The target is a cytochrome c from Pseudomonadota: MSKLKLEVTALFVLATFTLSHLSPPAALAHKGAMGIVKERMDKFEASEKATKRIKQALSRGDTAVVIAEAEFLVSWARKMEGFFPENSNQPPSEAKDDIWLQWDKFVGAIQSFDNATQALIDDARSEDPRAIGQAFKEMTKSCKSCHRQFRED

The starting binder is a nanobody: QVQLVESGGGLVQAGGSLRLSCAASGFTVSTAGVWWYRQAPGKEREWVAAITSYAGSTWYADSVKGRFTISRDNAKNTVYLQMNSLKPEDTAVYYCNVAVKTASGVYRFYWGQGTQVTVSA

In silico complex, binder last:
Amino acid sequence: MSKLKLEVTALFVLATFTLSHLSPPAALAHKGAMGIVKERMDKFEASEKATKRIKQALSRGDTAVVIAEAEFLVSWARKMEGFFPENSNQPPSEAKDDIWLQWDKFVGAIQSFDNATQALIDDARSEDPRAIGQAFKEMTKSCKSCHRQFRED
Amino acid sequence: QVQLVESGGGLVQAGGSLRLSCAASGFTVSTAGVWWYRQAPGKEREWVAAITSYAGSTWYADSVKGRFTISRDNAKNTVYLQMNSLKPEDTAVYYCNVAVKTASGVYRFYWGQGTQVTVSA
Repeated sequence: MSKLKLEVTALFVLATFTLSHLSPPAALAHKGAMGIVKERMDKFEASEKATKRIKQALSRGDTAVVIAEAEFLVSWARKMEGFFPENSNQPPSEAKDDIWLQWDKFVGAIQSFDNATQALIDDARSEDPRAIGQAFKEMTKSCKSCHRQFRED
Repeated sequence: QVQLVESGGGLVQAGGSLRLSCAASGFTVSTAGVWWYRQAPGKEREWVAAITSYAGSTWYADSVKGRFTISRDNAKNTVYLQMNSLKPEDTAVYYCNVAVKTASGVYRFYWGQGTQVTVSA
């Protein structure tokens, strides 16, 4: 991390040398944005783990775990927009710049994820395994759709 | 045309309170994500608080959590930052930043001009 990160940072600084006005405030703002970048990356990692736990719970019929993990995902969905302020897309962020260029589509994708996850909660409370399974597929489809538009490979 | 005007800054003693306003024109704050930032002299601009566009969920930097509250008043088309228990390290120019859909359908992020907050020991 340290030496390879330093070399990449130096290359990026040189690449933006003529365009950035050599502004220390921009570089300092990027370091502040690095804090929020780490926070949202940690939240996405937690979301991936929650999604895996939901899948495992589905295979064993444990609807209590499905509901608990999906409630975490809904809570994250409702905060997620606030973790993407302008000028927060520097390495190691995996987000595409398209997020800020197509903000309405990004927020719409978040709302779709929220809605699909809420539907999963509702179906899990009804304890209908077929409905629960279908709702889980729709939730994961919303994750994949957002990642295709807005996440770097 | 989109405009943001911050106001409500000033000089206050440590432990005091201020309420900052970000008055918006040319768009509706009820449909916009809003962030507060601050920048002290010689320091990088730092994120302070956010309120999300649809769910109205709030987020705060750890340094201000429990002391600052972001809110919006849709009738006045204004976002507020209530700052309580102020400390000298809260001294900064405070900016609001808003994501707005323009008439062409392209989103742009707008900044106000800032309002100075000075907290004396």

Residues are numbered sequentially along each chain, not by an antibody scheme. The site is largely helical, taking in the target's Arg78, Lys79, Glu81 and Gly82 and a stretch from Trp100 to Asp114, with Pro85 and Glu86 on a loop between them. All structures and outcomes here come from computed predictions of the interface, and no affinity is measured.

The first mutant carries F109N in CDR3, where the binder's Phe109 rests against the target's Glu86, Trp100 and Trp103. By the model, it is far less likely to bind than the starting design. No reliable pose emerges, so new contacts cannot be described. A small polar amide is probably a poor substitute for a ring lying against tryptophans, and Phe109 stays.

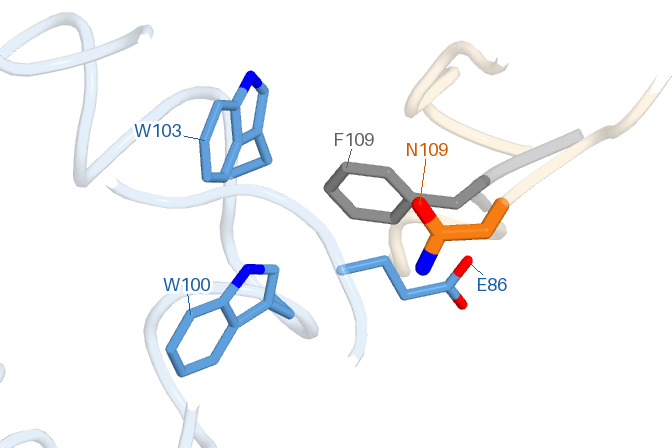
F109N laid onto the earlier pose near the target's Glu86, Trp100 and Trp103, with the old side chain gray, the new one orange and target residues blue. The close-ups each come from a single predicted structure, whose polar contacts are dashed; the description keeps to bonds found in a majority of the models.

The next mutant combines S57A in CDR2 with A99L in CDR3. Ser57 hydrogen-bonds to the backbone of the target's Arg78 and touches Lys79, while Ala99 meets the target's Trp103. The pair is predicted to bind more tightly and becomes the best design so far. Ala57 fits against Arg78 and Lys79, and the binder's Thr52 takes over the bond to the Arg78 backbone. Leu99 reaches both Trp100 and Trp103, although the binder's Phe109 shifts from Trp103 toward Pro85. Added nonpolar contact may explain the gain, but neither edit can be credited separately.

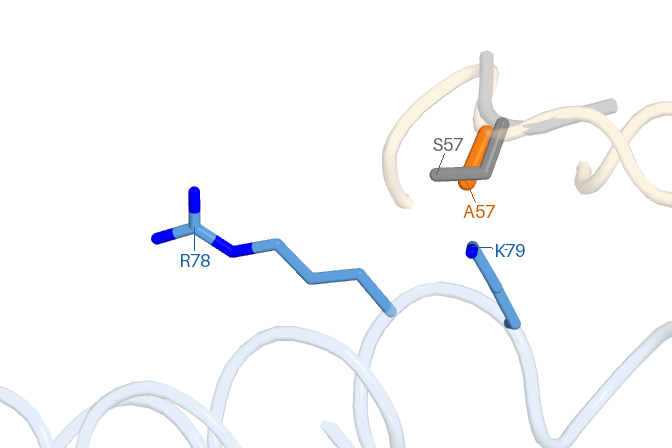
S57A beside the target's Arg78 and Lys79.

Y107M replaces a CDR3 tyrosine that lies against the target's Trp103 and Asp104 and hydrogen-bonds to the Asp104 backbone. Predicted binding is essentially unchanged, and the edit is not kept. Methionine touches only Trp103, which suggests that the tyrosine's interactions with Asp104 contribute little.

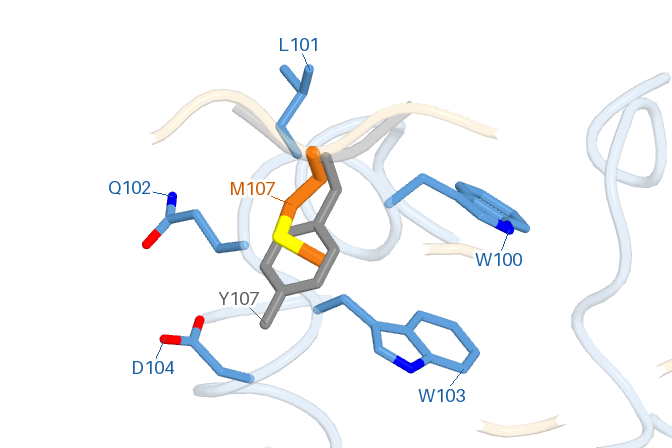
Y107M with the target's Trp100, Trp103 and Asp104.

Two CDR2 edits, S53N and T58S, come together. Ser53 hydrogen-bonds to the target's Glu81 through both backbone and side chain, whereas Thr58 only grazes the target's Lys79. This mutant is predicted to bind more weakly than the best design so far and is set aside. Asn53 retains just the backbone bond, and Ser58 remains at the fringe. Asparagine may sit awkwardly beside Glu81, but the loss cannot be assigned to that edit or to the missing bond.

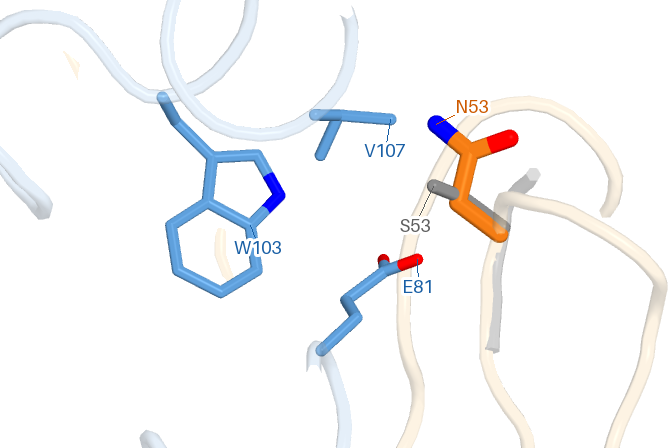
S53N near the target's Glu81, Trp103 and Val107.

Y54I alters the neighbouring CDR2 position. Here Tyr54 contacts the target's Arg78, Gln111 and Asp114, with a side-chain hydrogen bond to Asp114 and a backbone one to Glu81. The model makes this mutant more likely to bind, and Ile54 is carried forward. The isoleucine gives up those bonds, stays against Arg78 and Gln111, and adds the target's Val107 and Ile110. A branched aliphatic side chain appears to suit this hydrophobic patch of helix well enough to outweigh the polar contacts lost.

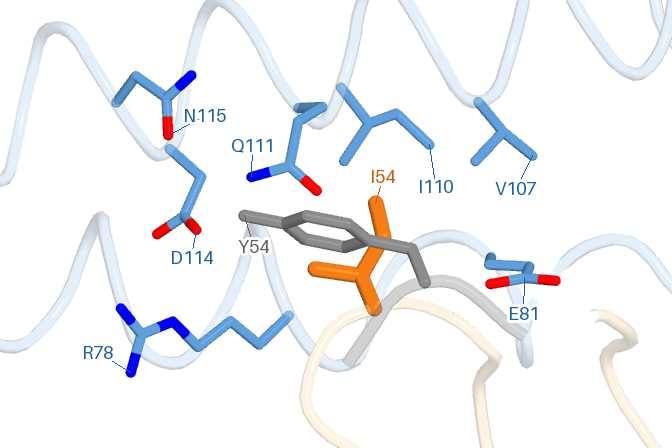
Y54I among the target's Arg78, Val107, Ile110, Gln111 and Asp114.

F109H puts an imidazole in place of the binder's phenyl ring, which now spans the target's Pro85, Glu86 and Trp100. Much weaker binding is predicted, so phenylalanine remains. His109 holds on to Glu86 but loses Pro85 and Trp100. A ring alone is evidently insufficient, and the smaller, more polar histidine probably covers these nonpolar surfaces poorly.

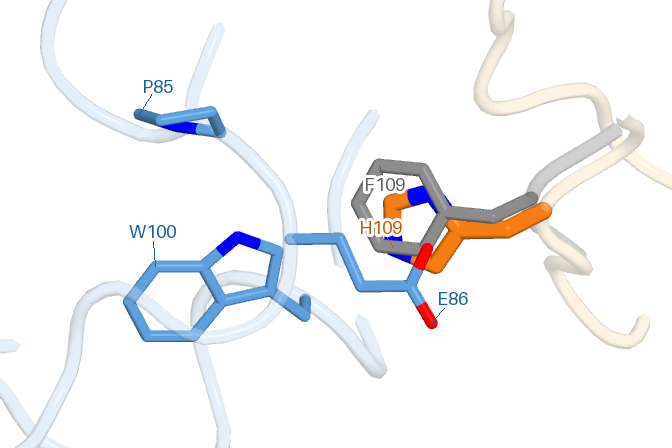
F109H beside the target's Pro85, Glu86 and Trp100.

In CDR1, G33V adds a side chain where glycine offers only a backbone hydrogen bond to the target's Glu81. The mutant is predicted to bind more tightly and takes over as the best design so far. Val33 nestles against the target's Glu81 and Trp103, while the binder's Trp35 loses touch with Trp103. The glycine's bond disappears, but the backbone of the binder's Ile54 now bonds to Glu81. Valine plausibly fills space that glycine leaves empty.

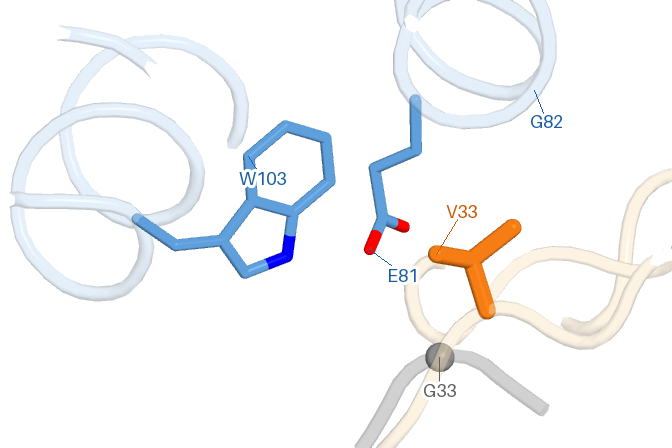
G33V with the target's Glu81, Gly82 and Trp103.

Y107F removes the hydroxyl from the binder's Tyr107, which still contacts the target's Trp103 and Asp104 and bonds to the latter's backbone. By the model, binding is about as likely as before, and tyrosine is retained. Phenylalanine touches the same residues without the hydrogen bond, so that bond seems dispensable.

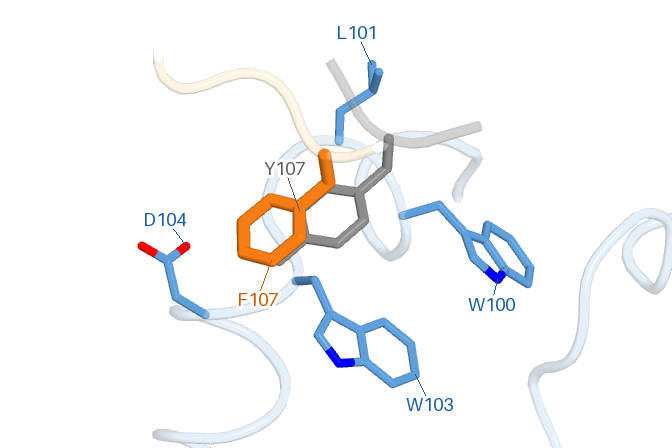
Y107F near the target's Trp100, Trp103 and Asp104.

L99P introduces proline into CDR3, where Leu99 now touches only the target's Trp103. The prediction hardly moves, and Leu99 stays. Proline preserves the contact, and the binder's Trp35 and Phe109 regain Trp103. Meanwhile Phe109 leaves Pro85, and the hydrogen bonds from the binder's Ile54 and Tyr107 are lost. These changes may offset one another, with either nonpolar residue adequate at position 99.

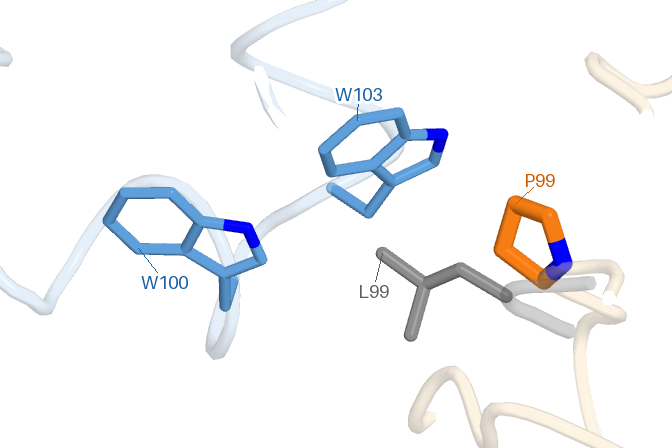
L99P beside the target's Trp100 and Trp103.

Y107G strips away the whole side chain that the binder lays on the target's Trp103 and Asp104. This mutant is neither more nor less likely to bind, by the model, and is not adopted. The loop finds other contacts: Gly107 bonds backbone to backbone with the target's Trp100, and the binder's Gly105 does likewise with Trp103 and Asp104. The salt bridge from the binder's Lys101 to Asp104 gives way to simple contact, and Val33 leaves Trp103. Backbone pairing may compensate for these losses.

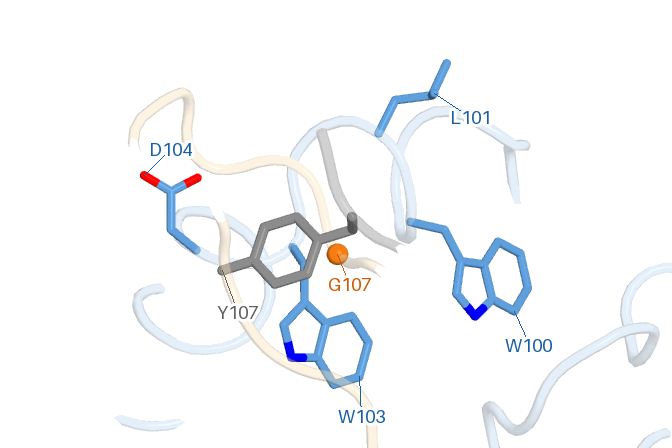
Y107G with the target's Trp100, Trp103 and Asp104.

S53I makes a hydrophobic residue of the CDR2 serine whose backbone and hydroxyl both bond to the target's Glu81. Predicted binding stays level, leaving Ser53 in place. Isoleucine keeps the backbone bond and leans on the target's Glu81 and Val107. The hydroxyl's bond is therefore replaceable in the model, perhaps because new packing makes up for it.

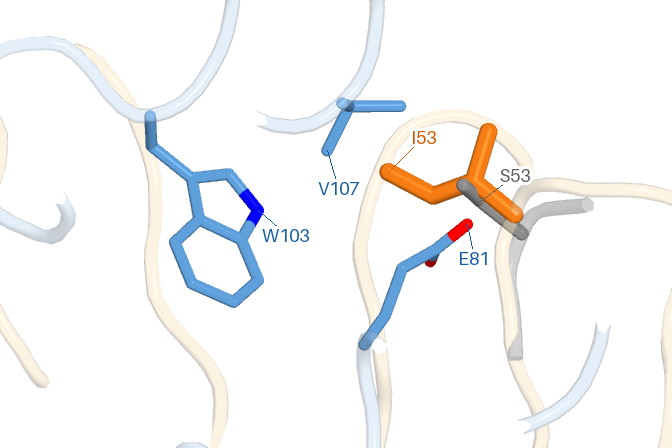
S53I near the target's Glu81, Trp103 and Val107.

Another mutant pairs S53N with A57L, changing both the binder's serine bonded to the target's Glu81 and its alanine against Arg78 and Lys79. It is predicted to bind far more weakly, and both edits are dropped. Leu57 touches the same residues as alanine, but Asn53 scarcely reaches Glu81. The binder's Ile54 also loses Ile110 and Gln111, and Val33 loses Trp103. The bulkier pair may displace CDR2 from the target, although their separate shares are unknown.

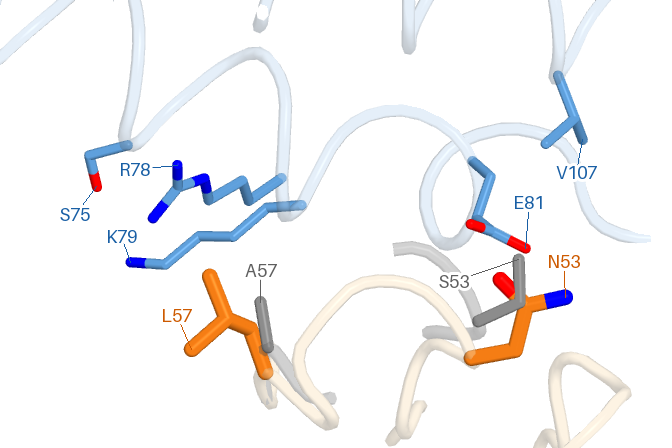
A57L and S53N with the target's Arg78, Lys79, Glu81 and Val107.

V33H is then combined with F109N. The binder's Val33 contacts the target's Glu81 and Trp103, and Phe109 contacts Pro85, Glu86 and Trp100. The model rates this mutant much less likely to bind, and it is discarded. It yields no dependable pose. Since F109N alone has a similar effect on the starting design, that edit could account for the result, leaving the effect of His33 unresolved.

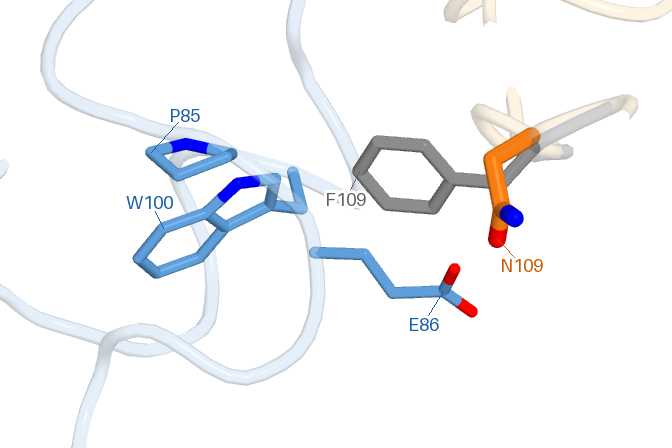
F109N laid onto the earlier pose beside the target's Pro85, Glu86 and Trp100.

F109L substitutes an aliphatic side chain for the binder's ring over the target's Pro85, Glu86 and Trp100. Weaker binding is predicted, though the drop is smaller than with histidine or asparagine, and Phe109 is kept. Leucine touches only Glu86, and the binder's Trp111 loses its hydrogen bond to that residue. Contacts gained elsewhere, including a bond from the binder's Trp59 to the target's Glu39, do not make up the difference. Hydrophobicity probably helps here, but so do the reach and flat face of phenylalanine.

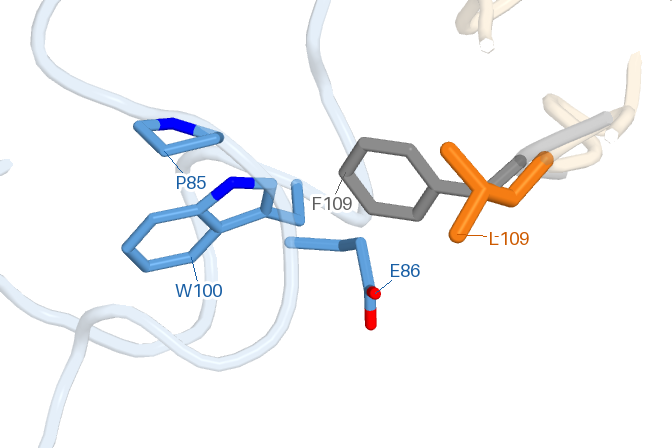
F109L near the target's Pro85, Glu86 and Trp100.

L99P and Y107H together change the CDR3 leucine on the target's Trp103 and the tyrosine on Trp103 and Asp104. The prediction is about the same as for the best design so far, and neither edit is carried forward. Pro99 and His107 touch the same residues as their predecessors, without the tyrosine's hydrogen bond. As with L99P alone, the binder's Trp35 and Phe109 gain Trp103 while Phe109 leaves Pro85. Both positions again appear tolerant.

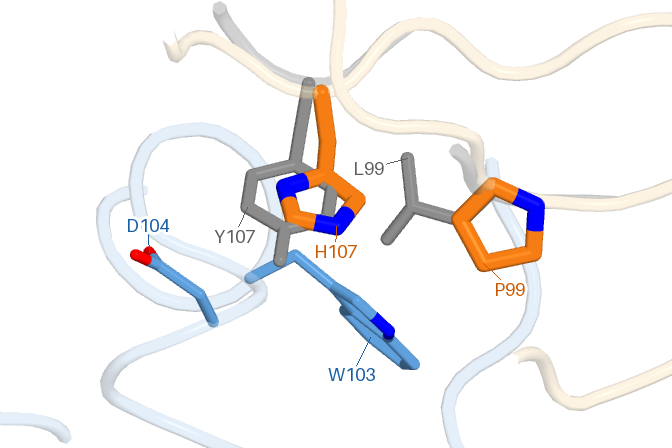
Y107H and L99P by the target's Trp103 and Asp104, with the old binder laid onto the new pose.

The best design overall carries G33V, Y54I, S57A and A99L. It has a confidently modelled interface and is predicted to bind far more tightly than the starting nanobody.

Its sequence is: QVQLVESGGGLVQAGGSLRLSCAASGFTVSTAVVWWYRQAPGKEREWVAAITSIAGATWYADSVKGRFTISRDNAKNTVYLQMNSLKPEDTAVYYCNVLVKTASGVYRFYWGQGTQVTVSA

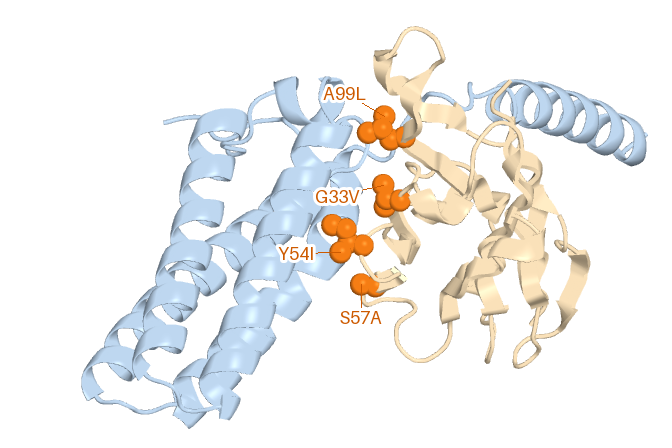
The whole final complex, with the target pale blue, the binder pale orange and the side chains that differ from the start as orange spheres.

On this target, the predictions favor well-fitted nonpolar side chains. The clearest preference is for phenylalanine at binder position 109, across the target's Pro85, Glu86 and Trp100. They also favor isoleucine at binder position 54, against the target's Val107 and Ile110, and valine at 33, against its Glu81 and Trp103. The binder's Ala57 and Leu99 help as a pair, and proline serves about equally at 99. Binder position 53 accepts serine or isoleucine, both keeping a backbone bond to the target's Glu81, while position 107 tolerates everything tried, even glycine. The binder's Trp35 and Trp59 contact the target around Gly82 and Phe83 but are untested. The predictions argue against asparagine, histidine and, less strongly, leucine at 109. They also disfavor Asn53 in both pairings tried, especially alongside Leu57.